Nanobody design against the UPF0102 protein HOB18_07025

The target is HOB18_07025, a UPF0102 family protein from Nitrospinaceae, and the sequence used may be one domain of it. The binder is a nanobody (VHH). Numbering runs sequentially along each chain, without an antibody numbering scheme.

Target sequence: MTEKRLKLGREGEDAAVAFLKDKGYRIIQKNFRSKLGEIDIIAQQKETVIFIEVKSRASHQFGHPFNAITPAKQGKIIQVAQSFLAKHRLMGNPARFDVVGLTIDPGNAKAFQIELLENAFQIS

Starting nanobody: QVQLVESGGGLVQAGGSLRLSCAASGSISSILSEGWYRQAPGKQRELVATITSAGRTNYADSVKGRFTISRDNAKNTVYLQMNSLKPEDTAVYYCRHLAVRDDGLKDYWGQGTQVTVSS

Here is the predicted structure of the unmutated complex.
Amino acid sequence: MTEKRLKLGREGEDAAVAFLKDKGYRIIQKNFRSKLGEIDIIAQQKETVIFIEVKSRASHQFGHPFNAITPAKQGKIIQVAQSFLAKHRLMGNPARFDVVGLTIDPGNAKAFQIELLENAFQIS
Amino acid sequence: QVQLVESGGGLVQAGGSLRLSCAASGSISSILSEGWYRQAPGKQRELVATITSAGRTNYADSVKGRFTISRDNAKNTVYLQMNSLKPEDTAVYYCRHLAVRDDGLKDYWGQGTQVTVSS
């Protein structure tokens, strides 16, 4: 179970990256970790720095609205993002938080159905 | 491979003006931020001004209204117009480009140009 989940997570992350690149995102970093927490994908679109959470979803949830990220989780992601921006002296750039949802393709169990929610939450 | 070459520094009396230039050689794509930083003797390097690819600017409070950052895309050159110079502006000024390349950030710094403002 753990080994299968790790492989599926890596495959899902790779699928999310490929999807994002096709949408014109340029990947800055994957799996950014700090003492404050983690961010799955950091990317650029034009001048905007985009922090992306990748969520796996059950196959029956494809096409349904994403569940909201809790305020606690949002706060953690924002803190990690601010740390990244400060580290790279990017506080003068606009920043955005996106969510990518992955579900197993009902017609192809080896592929993902991928949904993107731009601006899933903001720094208040 | 990218090199940044600063020019335009020198000695100037208080109240005077200088224009710094930072020309980029080599291939730079996917720029996130370009800017100028300065370091006075015994002090930490500090932000002066930044400009994004869409032209959004940001300035340190100490230089607002006196300094202007701009970019000439055709020449791959970023400028810092410094007016009403004060002795406190004396420092080595560094040009910086931050770009996204192949799966990562690439931070480019110039060698620095000395600005000395005499009272």

The site spans the target's strand residues Arg26, Ile28, Gln44 and Val49, a loop containing Glu47, and the stretch from helical His88 into the following loop. All structures and binding effects here are computational predictions that would have to be confirmed by experiment. Each variant is made from the running best, initially the starting nanobody, and compared with it.

The first variant changes binder Asn58 to Tyr in CDR2, where the asparagine has no steady target contact. Computed against the running best, the replacement is positive for binding and is carried forward. Tyr58 lies against target Met91 and Gly92, while binder Arg96 loses its contacts with target Arg89. The larger ring probably reaches loop surface that asparagine cannot cover.

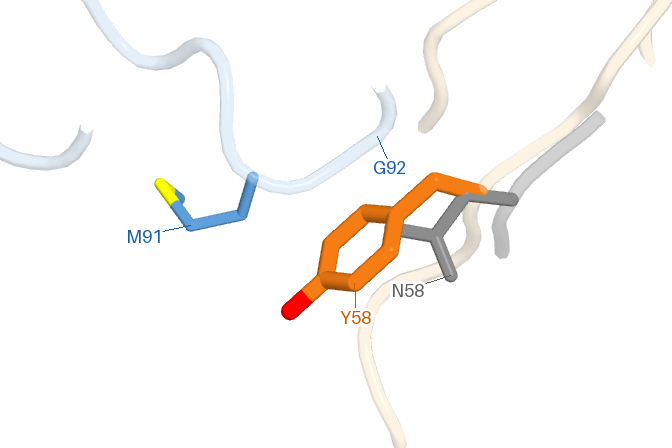
Binder Asn58 to Tyr, with the old side chain in gray, the new one in orange, and target Met91 and Gly92 in blue. Throughout, dashed lines are the polar contacts of just the one model drawn; some don't hold up in repeat predictions, and the text doesn't count them.

In CDR3, binder Val100 to Tyr replaces a side chain resting on target Arg26, Ile28 and Gln44. With this replacement, the binder likely ranks far below the running best. The model finds no reliable pose, perhaps because a space that fits valine cannot hold a ring.

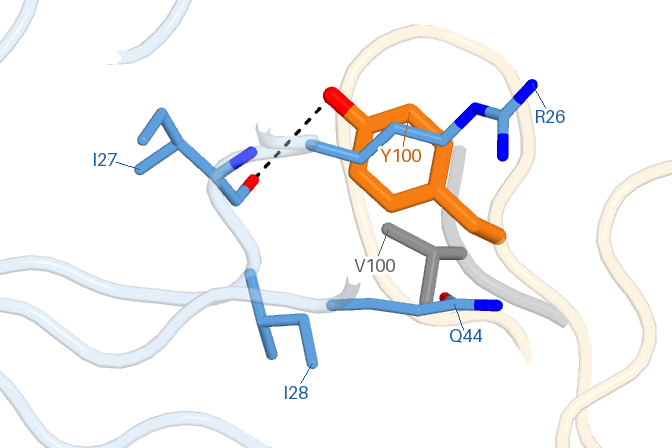
Binder Val100 to Tyr, with target Arg26, Ile27, Ile28 and Gln44.

Binder Leu98 to Met comes with Asp102 to Glu, both in CDR3. The leucine contacts target Leu90, and the aspartate grazes target Arg26. The predicted effect on binding is negative. Met98 touches target His88 as well as Leu90, while Glu102 has no steady partner. These contacts do not explain the decline.

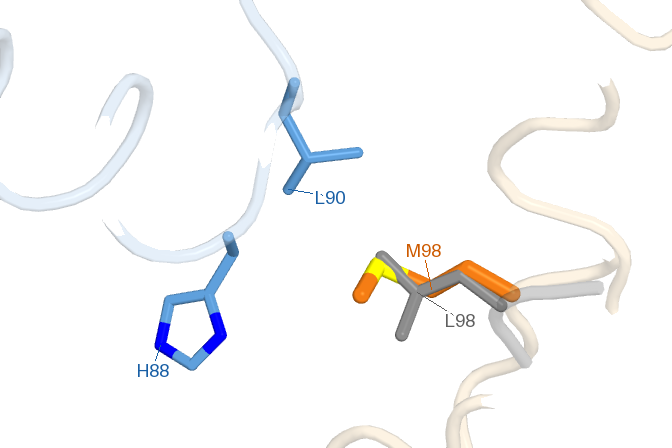
Binder Leu98 to Met, with target His88 and Leu90.

Another variant pairs binder Leu32 to Glu in CDR1 with Leu105 to Gly in CDR3. Leu32 sits among target Gln44, Glu47, Val49 and Leu90, with a backbone hydrogen bond to Asn93, and Leu105 covers target Ile28 and His88. The variant is predicted to be a much weaker binder than the running best. Its placement is uncertain. Putting a charge in a partly nonpolar pocket or stripping away a hydrophobic side chain could each be responsible.

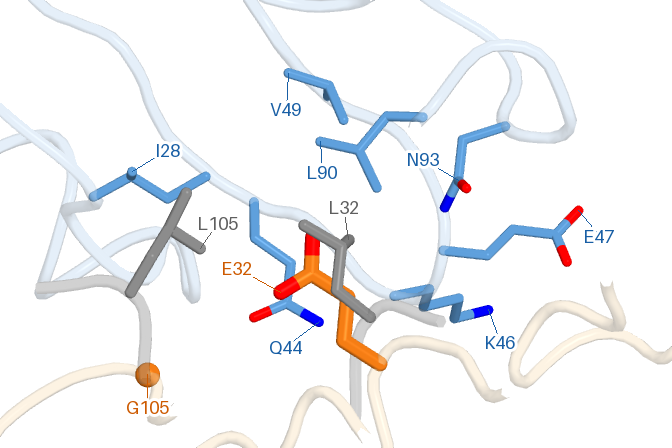
Binder Leu32 to Glu and Leu105 to Gly, laid onto the earlier pose, with target Ile28, Gln44, Glu47, Val49 and Leu90.

Binder Leu32 to Asn alters the same pocket residue, alongside Arg56 to Tyr in CDR2, where the arginine forms a salt bridge with target Glu47. The modelled grip on the target loosens sharply. No dependable pose emerges. Asparagine is near leucine in size but polar, so it may suit target Val49 and Leu90 poorly, though the loss of Arg56 could also matter.

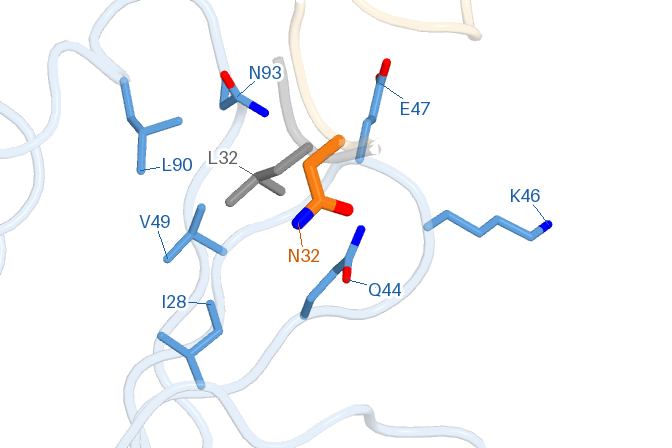
Binder Leu32 to Asn, laid onto the earlier pose, with target Gln44, Glu47, Val49, Leu90 and Asn93.

Binder Leu32 to Phe and Arg56 to Lys change the pocket residue and the salt bridge partner while keeping their general chemistry. Computed against the running best, the pair is strongly negative for binding. The pose is again uncertain. Since lysine retains the charge, a poor fit of the ring is a plausible cause, but neither replacement is tested alone.

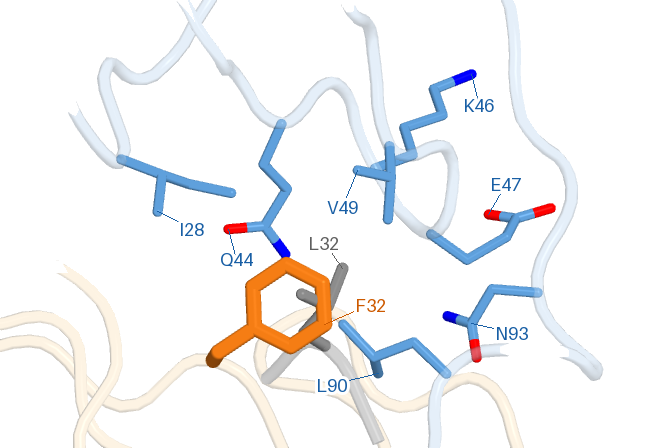
Binder Leu32 to Phe, with target Gln44, Glu47, Val49, Leu90 and Asn93.

Binder Gly55 to Lys adds a side chain at a CDR2 position that only brushes target Glu47. With it, the binder likely ranks below the running best. Lys55 finds no lasting contact despite the nearby acid. The loop may need glycine's backbone freedom here.

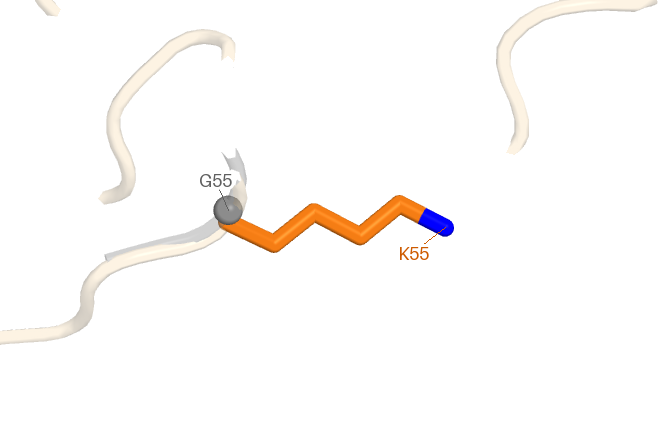
Binder Gly55 to Lys, with no target residue close enough to be drawn.

Binder Leu105 to Ser changes only the residue covering target Ile28 and His88. The predicted effect on binding is strongly negative. The nanobody cannot be placed with confidence, which suggests that this patch needs a substantial hydrophobic side chain.

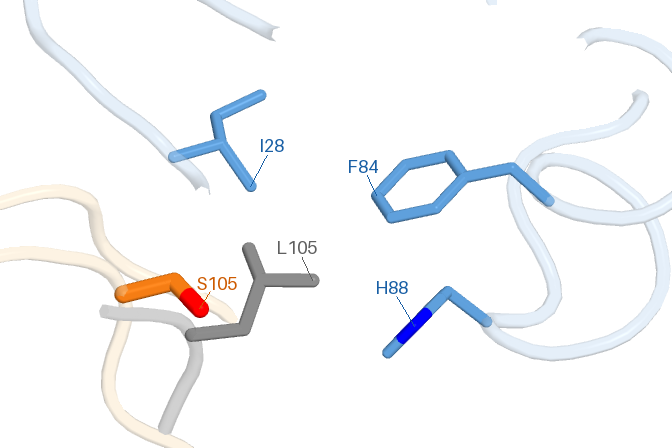
Binder Leu105 to Ser, with target Ile28, Phe84 and His88.

Binder Ala54 to Gly and Arg56 to Ser shorten CDR2 side chains beside target Glu47, which has a hydrogen bond to the Ala54 backbone and a salt bridge to Arg56. This variant is predicted to be a stronger binder than the running best, and both replacements are kept. Gly54 only skims Glu47, and Ser56 lightly touches target Glu47, Gly92 and Pro94. The contacts do not account for the gain. The salt bridge appears dispensable, however, which points toward Leu32 in the earlier variants that changed both 32 and 56.

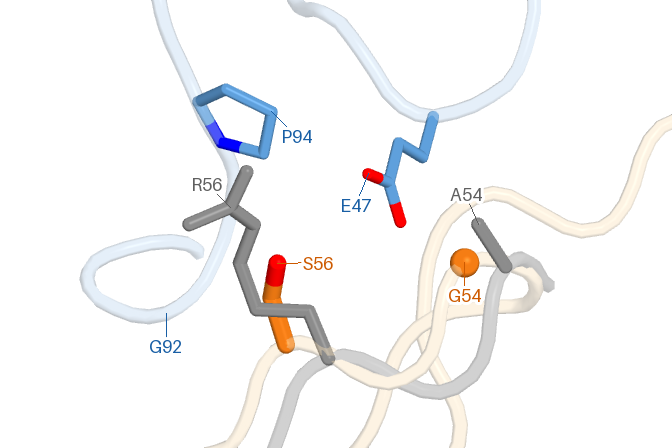
Binder Arg56 to Ser and Ala54 to Gly, with target Glu47, Gly92 and Pro94.

Binder Ser30 to Arg in CDR1 is combined with Arg96 to Gly in CDR3. The serine touches and hydrogen bonds to target Arg26, and Arg96 bonds to the backbone of target His88. The modelled grip loosens. Arg30 places its positive charge beside Arg26, and Gly96 loses steady contact, although binder Leu98 now reaches His88. Repulsion, the missing bond or both may be the cause.

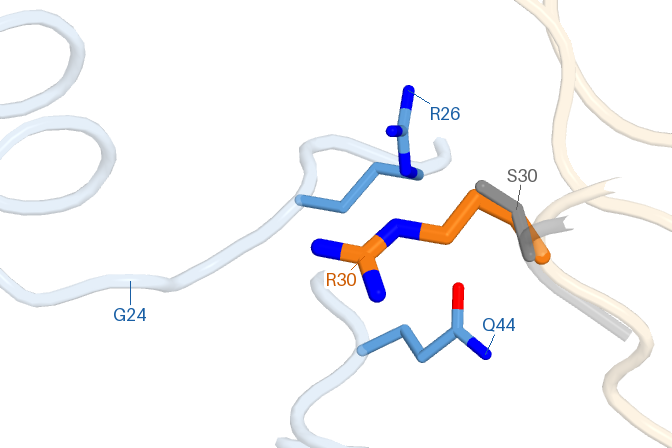
Binder Ser30 to Arg, with target Gly24, Arg26 and Gln44.

Binder Ser30 to Gly removes the side chain that bonds to target Arg26. Computed against the running best, it is positive for binding and is carried forward. The Gly30 backbone hydrogen bonds to target Gln44, and binder Asp103 gains a salt bridge with target Lys21. Glycine may let the loop settle differently, with effects reaching CDR3.

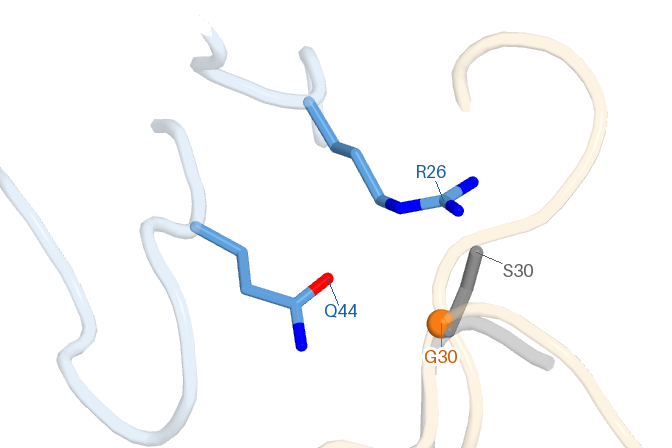
Binder Ser30 to Gly, with target Arg26 and Gln44.

Binder Ser33 to Leu in CDR1 accompanies the reversal of Tyr58 to Asn. The serine grazes target Leu90 and Asn93, and the tyrosine covers target Met91 and Gly92. With both replacements, the binder likely ranks below the running best. Leu33 rests on Leu90, but Asn58 has no steady contact. Binder Tyr37 leaves target Arg89, while binder Arg96 regains its bond there and Leu32 picks up target Glu47. Losing the ring at 58 is the likelier cause, given its earlier benefit alone.

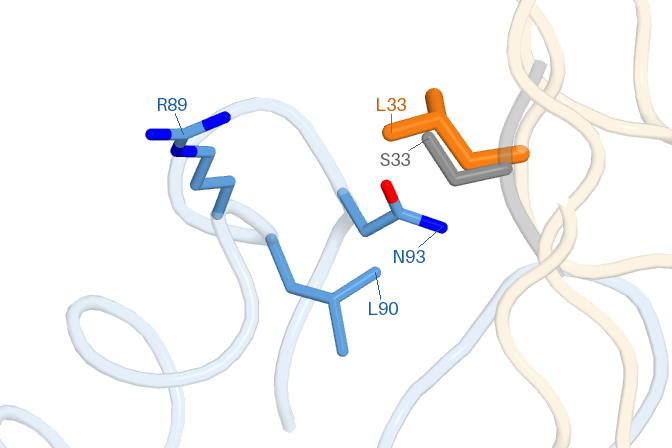
Binder Ser33 to Leu, with target Arg89, Leu90 and Asn93.

Binder Glu34 to Lys, at a CDR1 position with no steady contact, comes with Leu105 to Phe, over target Ile28 and His88. The predicted effect on binding is positive, and the pair enters the running best. Lys34 also lacks a steady partner, whereas Phe105 extends across target Ile28, Phe84, His88 and Leu90. Binder Leu32 adds contact with target Glu47, Asp103 with target Ile27, and the Val100 backbone bonds to target Arg26. Fuller coverage of the hydrophobic patch is a plausible reason, though the charge reversal may contribute.

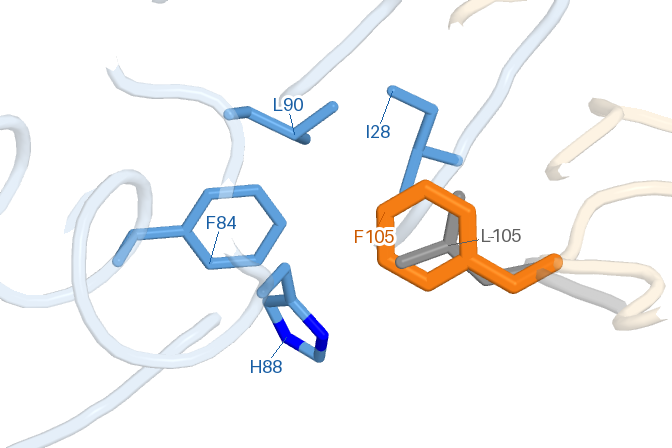
Binder Leu105 to Phe, with target Ile28, Phe84, His88 and Leu90.

Binder Thr50 to Asn in CDR2 is paired with Gly104 to Thr in CDR3. Thr50 lightly touches target Arg89 and Gly92, and Gly104 shares a backbone-to-backbone hydrogen bond with target Ile27. The variant is predicted to be a much weaker binder than the running best. It has no reliable pose. A branched side chain at 104 might obstruct the backbone pairing, but Asn50 cannot be ruled out.

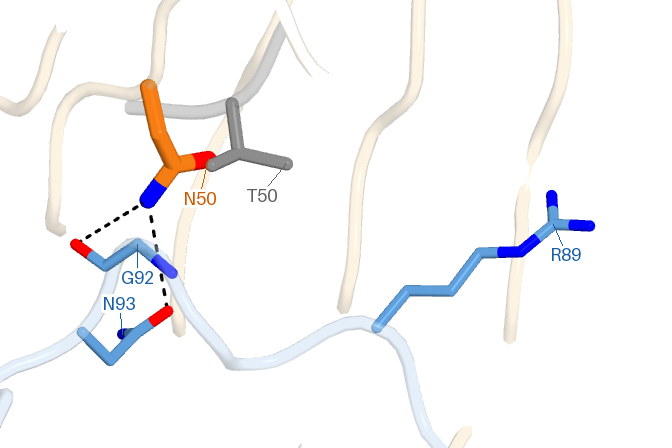
Binder Thr50 to Asn, with target Arg89, Gly92 and Asn93.

Binder Ser53 to Lys changes a CDR2 residue that brushes target Lys46 and Glu47. The modelled grip loosens greatly. Lys53 makes no steady contact, and binder Arg96 loses its bond to target His88. Repulsion from Lys46 may shift the nanobody.

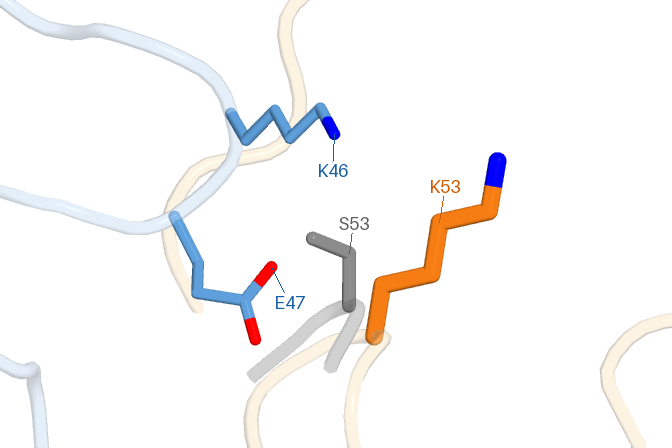
Binder Ser53 to Lys, with target Lys46 and Glu47.

Binder Ser53 to His puts a ring at the same lightly touching position. Computed against the running best, it is about flat for binding, and the serine stays. His53 just grazes target Glu47. Since a larger, mostly neutral residue is tolerated, lysine's problem is more likely charge than bulk.

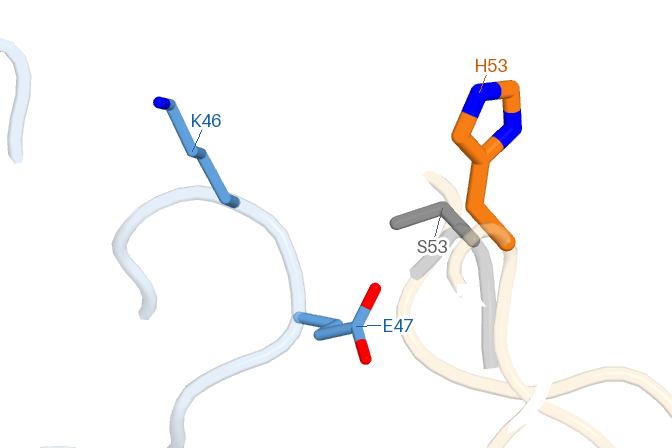
Binder Ser53 to His, with target Lys46 and Glu47.

In CDR3, binder Arg101 to Asp comes with Gly104 to Trp. The arginine skims target Arg26, and the glycine pairs with the backbone of target Ile27. With these replacements, the binder likely ranks far below the running best. No trustworthy pose results. Both variants that give position 104 a side chain fare this way, suggesting little room there, although each carries another replacement.

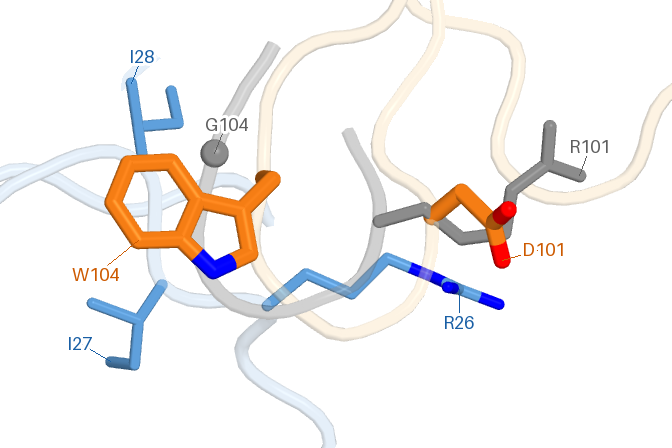
Binder Gly104 to Trp and Arg101 to Asp, laid onto the earlier pose, with target Arg26, Ile27 and Ile28.

The overall best design carries Ser30 to Gly, Glu34 to Lys, Ala54 to Gly, Arg56 to Ser, Asn58 to Tyr and Leu105 to Phe. It is predicted to bind far better than the starting nanobody, with a confidently modelled interface.

Final nanobody: QVQLVESGGGLVQAGGSLRLSCAASGSISGILSKGWYRQAPGKQRELVATITSGGSTYYADSVKGRFTISRDNAKNTVYLQMNSLKPEDTAVYYCRHLAVRDDGFKDYWGQGTQVTVSS

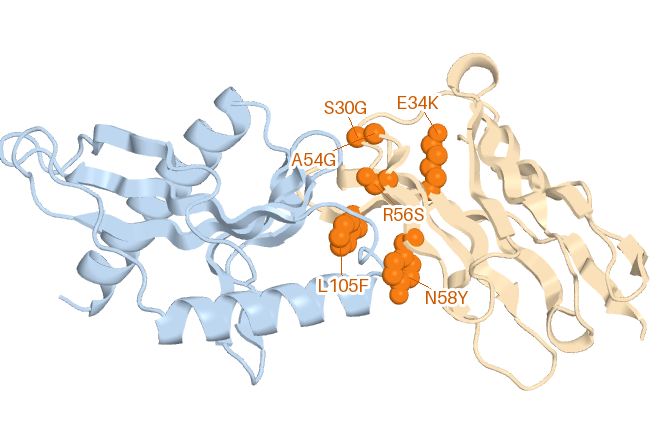
The final complex, with the target in pale blue, the binder in pale orange and side chains that differ from the start as orange spheres.

The predictions favor a binder that covers this target's nonpolar patches with well-fitted side chains. These are leucine at 32 against target Val49 and Leu90, compact valine at 100 against target Ile28, tyrosine at 58 over target Met91 and Gly92, and a large hydrophobic residue at 105, phenylalanine in the best design. Binder Leu98 adds contact with target Leu90, and framework Tyr37 and Leu47 rest on target Arg89.

The favored polar contacts rely heavily on backbone. Binder Gly30 and Ile31 bond to target Gln44, Gly104 to target Ile27, and Gly54 to target Glu47, which also bonds to the binder's Thr52. Binder Arg96 holds the backbone of target His88, and Asp103 pairs with target Lys21, while a salt bridge from position 56 appears unnecessary. The predictions disfavor a small polar residue at binder position 105, tyrosine at 100, and lysine at 53 or 55. On the less direct evidence of paired replacements, they also disfavor replacing Leu32 or Gly104, or placing a positive charge at 30 beside target Arg26.